An arginine juts from a helix of our target, a RinA family phage transcriptional regulator from Bacillota, with an acidic residue one turn away on either side. The starting nanobody surrounds it with aspartates, aromatic rings and an isoleucine.

Target sequence: MRKSTFNYIKDILADYPETDEHIRKREEELRYPYRESDINRDIKGTKASYDAQDNLMITIEQDKRLTGLERNKRAVADTLEEFDEDTEVIIRELYMRKCPKYTMQGLIVNGLVYCSRTTAFSKRDDFFIEIARKLNLNV

Starting nanobody: QVQLVESGGGLVQVGGSLRLSCVVSGSISSLGIMGWYRQAPGKRREMVADIFRLGATDYAGSVKGRFTISRDNAKKTSYLQMNNVKPEDTGVYYCRLYSVFTYWGQGTQVTVSS

This is the structural model for those sequences.
Amino acid sequence: MRKSTFNYIKDILADYPETDEHIRKREEELRYPYRESDINRDIKGTKASYDAQDNLMITIEQDKRLTGLERNKRAVADTLEEFDEDTEVIIRELYMRKCPKYTMQGLIVNGLVYCSRTTAFSKRDDFFIEIARKLNLNV
Amino acid sequence: QVQLVESGGGLVQVGGSLRLSCVVSGSISSLGIMGWYRQAPGKRREMVADIFRLGATDYAGSVKGRFTISRDNAKKTSYLQMNNVKPEDTGVYYCRLYSVFTYWGQGTQVTVSS
Repeated sequence: MRKSTFNYIKDILADYPETDEHIRKREEELRYPYRESDINRDIKGTKASYDAQDNLMITIEQDKRLTGLERNKRAVADTLEEFDEDTEVIIRELYMRKCPKYTMQGLIVNGLVYCSRTTAFSKRDDFFIEIARKLNLNV
Repeated sequence: QVQLVESGGGLVQVGGSLRLSCVVSGSISSLGIMGWYRQAPGKRREMVADIFRLGATDYAGSVKGRFTISRDNAKKTSYLQMNNVKPEDTGVYYCRLYSVFTYWGQGTQVTVSS
């Protein structure tokens, strides 16, 4: 697998536990683009806010970024269901935590993953390959 | 606590139409991608259609042009309109919700008869 593709998938996995919160925040940003400015504070509740809300909904419908986040979430969720329990533990503990508590060897020694270190890395690689396939990324 | 309840399954003649509904009940943090999957006897469960939060859709090639997925976010409901049904459309249809967790319905039987 290309290093750039591997690093991109690592970023998707790292974001997965918070993907719903990021989608909500992005939708809020598109709905209220001036929320942090004094203008929004002074204009709140005017008749013009109804027309601005219609324009915001059109912008949200055209926002390929929100759809992209949902495609990433679907790919990860589907792949987790398709792979075995050992693979899910590897991905969640090593790639979905901000501060991983274990190394790969640590997962094995502590009985969280029941396979050899070589097999564990193979399972990780197969998972990344499948994410790349679901997202049409260059392997 | 979160429940997905399918309805609208049953017997339908070849070439006929059927509309499936899935209502999400309970307290959820996110109403994300809603989907329909199906499983024929002796076969793996397969995707039929997905509809994204903002309305984009994906279809399996075998149903494209015949089936239409839609959603009503205010009612927390997805719909699968099945037109021009074929014998190979027979199976158990499951609704699916992507939220913080992935949820599945219990399934509704669709049987296509001559």

Nothing here is measured experimentally: all structures and binding effects are computed. Numbering is sequential along each chain, not by an antibody scheme, and that target arginine is R74. In each round, a script makes substitutions in the best design so far, called the template.

## Round 1: S99N

The binder's S99, in CDR3, makes a backbone hydrogen bond to target K73. Of the template and the S99N variant, the better predicted binder is the template, by far. The variant cannot be placed reliably on the target, which a backbone contact alone does not explain.

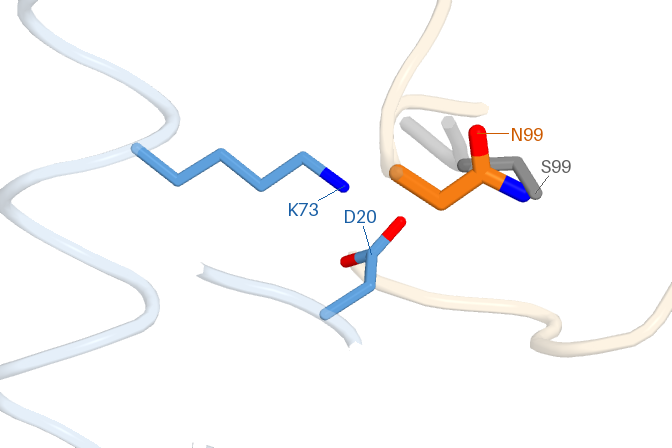
S99N overlaid on the earlier pose near target D20 and K73, with the old side chain gray, the new one orange and target residues blue. Throughout, dashed lines are the polar contacts of just the one model drawn; the description keeps to bonds found in a majority of the models.

## Round 2: F52Y/T102S

In CDR2, F52 rests against target T67, E70, R71 and R74, while T102 in CDR3 only grazes A77 and E81. F52Y/T102S yields a much looser predicted binder. No convincing binding position emerges, and the effects of the two substitutions cannot be separated.

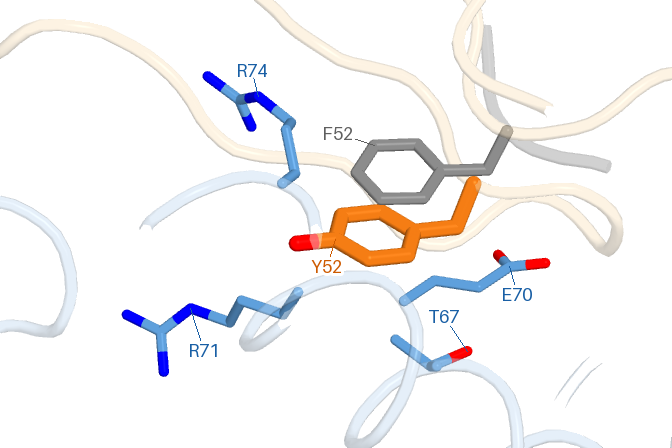
F52Y beside target T67, E70, R71 and R74.

## Round 3: Y98L

Y98 in CDR3 lies against target R74, A77 and D78, hydrogen bonding to D78. When Y98L is introduced, the predicted complex is tighter, and this variant becomes the template.

The leucine nestles against K73 and R74, whose long carbon stems may suit an aliphatic partner. Binder S30 gains a hydrogen bond to target E27, and R53 shifts its packing from target I23 to E70. The gain comes despite R96 losing its salt bridge to target E81 and V100 its backbone bond to D20.

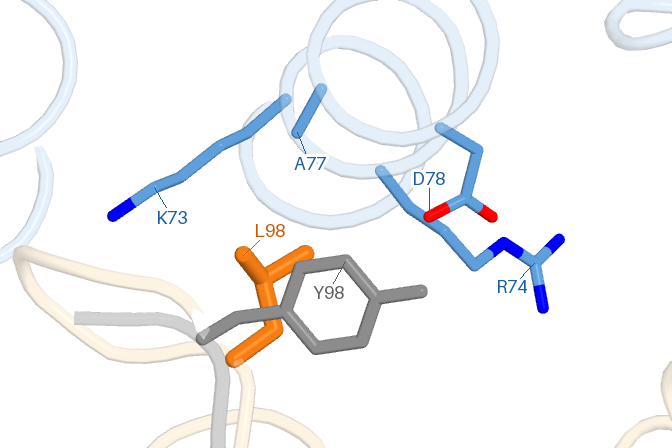
Y98L among target K73, R74, A77 and D78.

## Round 4: S30L/L54W

S30 in CDR1 hydrogen bonds to target E27, and L54 in CDR2 sits against target L30, D63 and L66. Between the template and S30L/L54W, the prediction strongly favors the template. The variant finds no dependable placement. Leucine cannot replace serine's hydroxyl, and tryptophan may be too bulky, so either could be responsible.

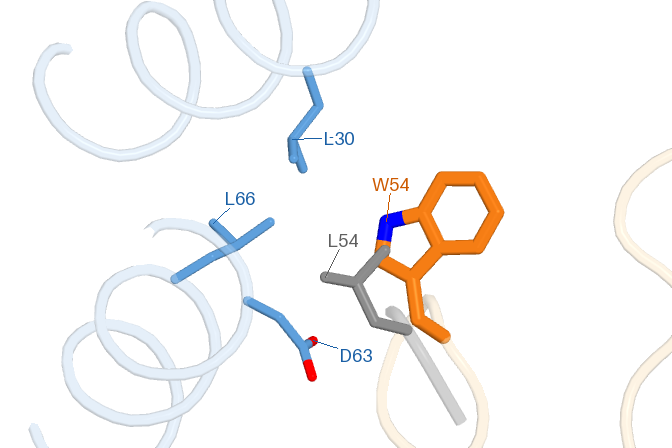
L54W overlaid on the earlier pose, with target L30, D63 and L66.

## Round 5: V100E

V100 in CDR3 only brushes target D20 and K73. V100E yields a binder predicted to be about equivalent to the template, so it is not kept. The glutamate contacts D20, bringing negative charges together, while binder R53 regains its contact with target I23. This peripheral position may be exposed enough for water to soften the repulsion.

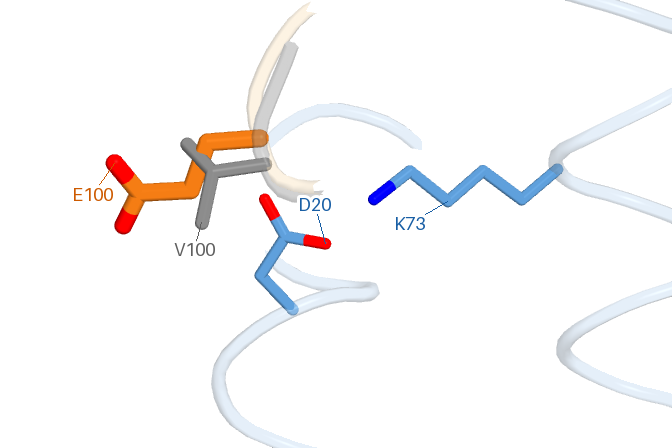
V100E near target D20 and K73.

## Round 6: L31R/R53L

L31 in CDR1 hardly reaches target E27. R53 in CDR2 lies along E27, L66 and E70, forming salt bridges to both glutamates and a backbone hydrogen bond to E70. With L31R/R53L, the modelled complex is weaker, and the template stays.

The new arginine pairs with E27 but comes close to the target's own R31. L53 keeps the backbone bond without the salt bridges, and binder S30 loses its bond to E27. The positive charge seems better placed at 53.

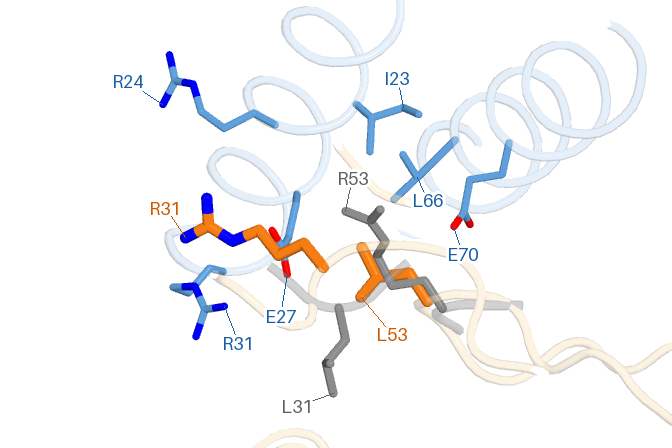
L31R/R53L with target I23, R24, E27, R31, L66 and E70.

## Round 7: S99N

S99N returns, now alongside L98, where S99 still makes its backbone bond to target K73. Of the two designs, the template is again the better predicted binder. Asparagine preserves that bond, but binder S30 lets go of target E27, and binder I33 of R74. The larger side chain may subtly alter how the loops sit.

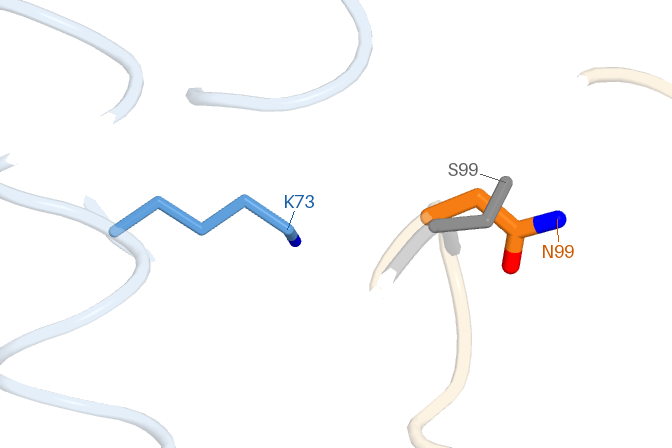
S99N beside target K73.

## Round 8: D50L/F52Y

D50 in CDR2 forms a salt bridge with target R74, and F52 covers T67, E70, R71 and R74. Applied to the template, D50L/F52Y yields a far looser predicted binder with no trustworthy pose. Removing a charge partner of R74 is a plausible cause, though the pair does not isolate it.

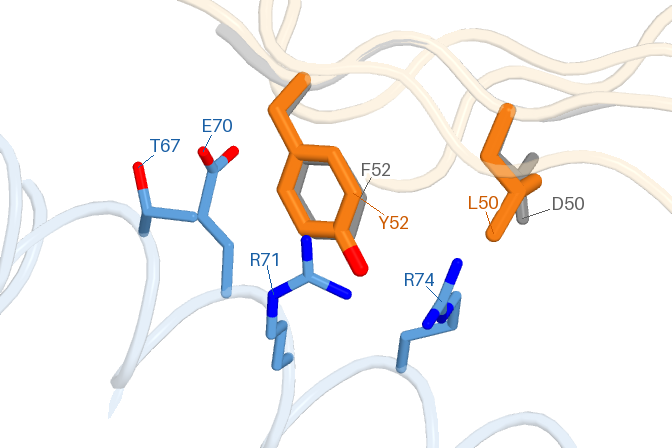
D50L/F52Y overlaid on the earlier pose, with target T67, E70, R71 and R74.

## Round 9: R96F

R96 in CDR3 makes a salt bridge to target D78. When R96F is introduced, the complex is expected to be much weaker, and its arrangement becomes uncertain. A neutral ring cannot balance the aspartate's charge, which probably makes it a poor match for this acidic stretch of helix.

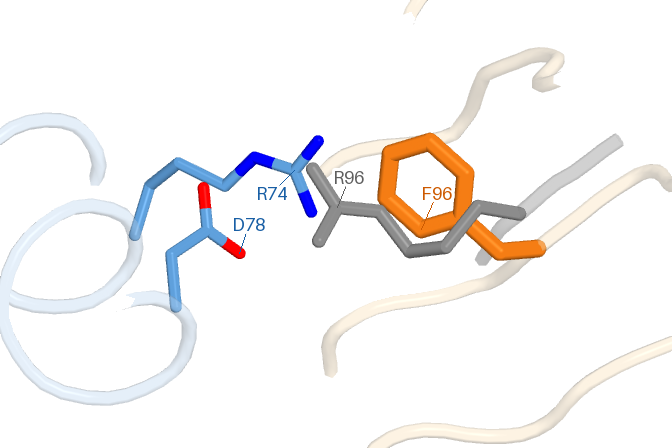
R96F near target R74 and D78.

## Round 10: F52Y/V100E

Binder F52 still contacts target T67, E70, R71 and R74, while V100 skims D20 and K73. Of the template and F52Y/V100E, the better predicted binder is the variant. Both substitutions join Y98L in the new template.

Y52 concentrates on E70 and R71, and E100 remains at the fringe. Binder D58 leaves R74 and now pairs with R71. Framework Y37 gains contact with target D78, although binder D50 also comes near that like charge.

Since V100E alone made little difference, the gain probably comes from tyrosine or from the combination. F52Y also appeared in two poor variants, so its value seems to depend on its company.

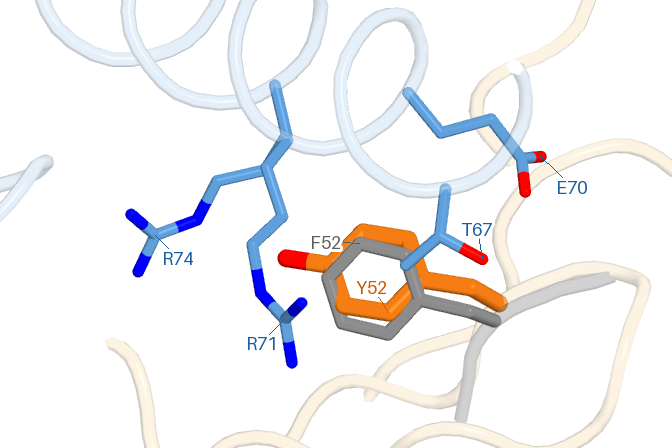
F52Y against target T67, E70, R71 and R74.

## Round 11: I33W

I33 in CDR1 tucks against target E70 and R74. I33W yields a binder modelled as much looser than the template, with no well-defined position on the target. The space between these helical turns probably fits a compact side chain better than a broad double ring.

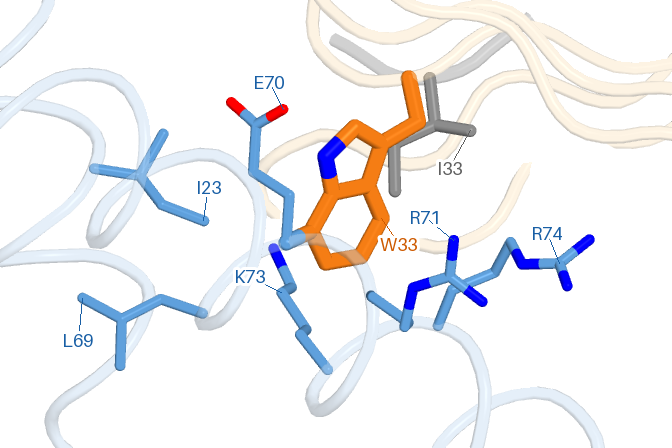
I33W with target I23, L69, E70, R71, K73 and R74.

## Round 12: A56Y/D58W

In CDR2, A56 lightly touches target T67 and R71, and D58 holds its salt bridge to R71. When A56Y/D58W is introduced, the predicted complex is far weaker and lacks a reliable geometry. The lost charge pair, the added bulk or both could be to blame.

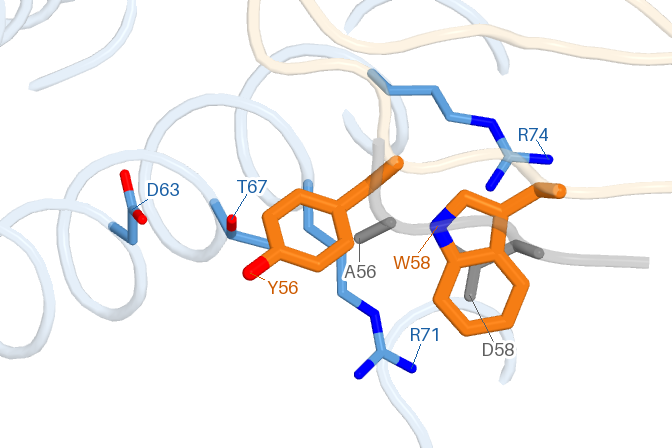
A56Y/D58W near target D63, T67, R71 and R74.

## Round 13: I33R/Y52W

Binder I33 meets target E70 and R74, while Y52 meets E70 and R71. Compared with I33R/Y52W, the template is by far the better predicted binder. The variant does not settle into a clear pose. An arginine at 33 might repel R74, and tryptophan might crowd the helix.

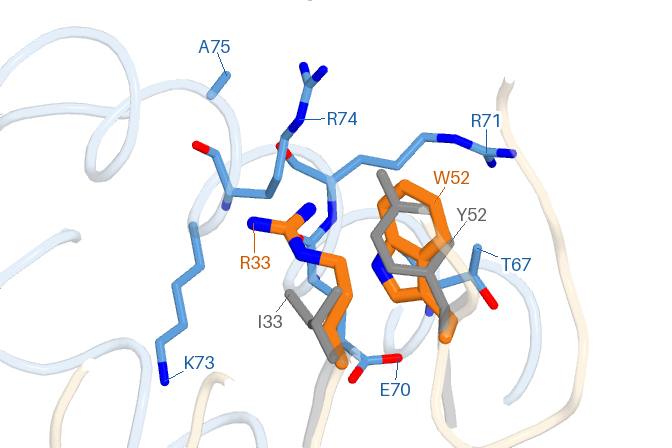
I33R/Y52W overlaid on the earlier pose, with target T67, E70, R71, K73, R74 and A75.

## Round 14: Y52F/R53E

Y52 leans on target E70 and R71, and its neighbor R53 bridges to E27 and E70. Y52F/R53E yields a much looser predicted binder.

Phenylalanine recovers its original contacts, and binder D58 returns to R74. E53 keeps the backbone bond to E70 but puts a negative charge beside both target glutamates. Since earlier templates accommodated F52, the charge reversal is the likelier main cause.

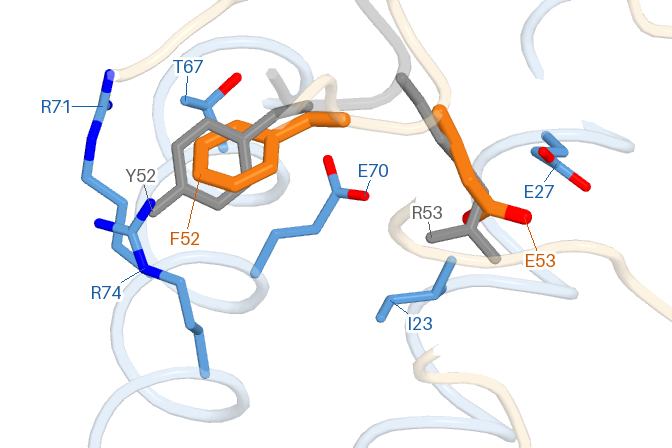
Y52F/R53E with target I23, E27, T67, E70, R71 and R74.

## Round 15: I33Y

Tyrosine now replaces the binder isoleucine that sits against target E70 and R74. With I33Y, the computed complex is far weaker. The ring retains contact with R74 but loses E70, and a restored salt bridge from binder R96 to target E81 does not compensate. As with tryptophan and arginine, a larger residue appears to fit poorly here.

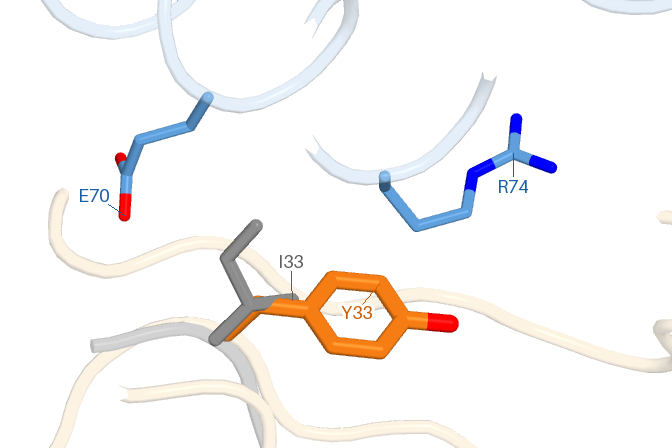
I33Y beside target E70 and R74.

## Round 16: L54V

Binder L54 fits against target L30, D63 and L66. Of the template and L54V, the template is predicted to bind better. Valine makes only glancing contact with D63, L66 and T67. One carbon shorter, it probably lacks the reach to cover the target's leucines.

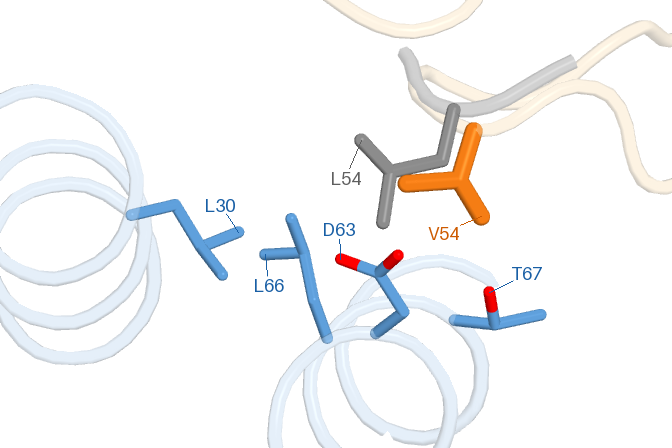
L54V near target L30, D63, L66 and T67.

## Round 17: R53M/D58N

Binder R53 forms salt bridges with target E27 and E70, as binder D58 does with R71. When R53M/D58N neutralizes both, the predicted complex is much weaker.

The nanobody shifts, with M53 lying against target D20, I23 and R24 while keeping its backbone bond to E70, and N58 just grazing R74. In the framework, W104 gains a hydrogen bond to target E81 and Y37 loses D78. The lost salt bridges likely helped hold CDR2 in place, though their individual shares are unknown.

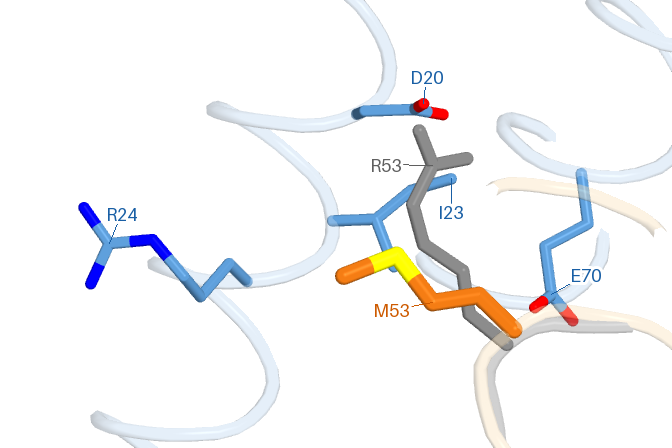
R53M with the old binder overlaid on the new pose, near target D20, I23, R24 and E70.

## What the target wants

The best design is the round 10 template, F52Y/Y98L/V100E. It has a confidently modelled interface and is predicted to bind far better than the starting nanobody.

Final sequence: QVQLVESGGGLVQVGGSLRLSCVVSGSISSLGIMGWYRQAPGKRREMVADIYRLGATDYAGSVKGRFTISRDNAKKTSYLQMNNVKPEDTGVYYCRLLSEFTYWGQGTQVTVSS

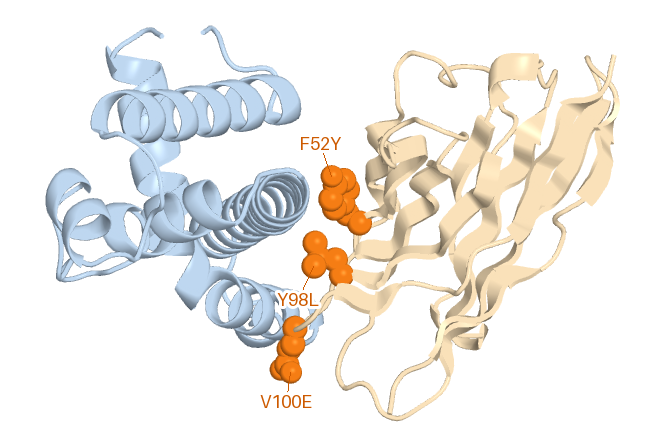
The final complex, with the target pale blue, the binder pale orange and side chains that differ from the start as orange spheres.

The predictions favor a binder that matches the target's charges locally. That means arginine at 53 for target E27 and E70, arginine at 96 for D78, and aspartates at 50 and 58 for R74 and R71. The evidence for 50, 53 and 58 comes from paired substitutions.

Between these charges, they favor medium-sized aliphatic side chains: isoleucine at 33 against target E70 and R74, leucine at 54 against L30 and L66, and leucine at 98 against K73, R74 and A77. Position 52 suits a single aromatic ring, with tyrosine doing best when accompanied by E100. Serine is preferred to asparagine at 99, where the backbone bonds to target K73. The framework contributes too, with Y37 hydrogen bonding to target D78 and R44 to the backbone of E82.

The predictions argue against enlarging position 33, shortening 54, and removing or reversing the paired charges. Every variant that adds a tryptophan also fares badly, suggesting that this surface rewards fit and well-placed charge more than bulk.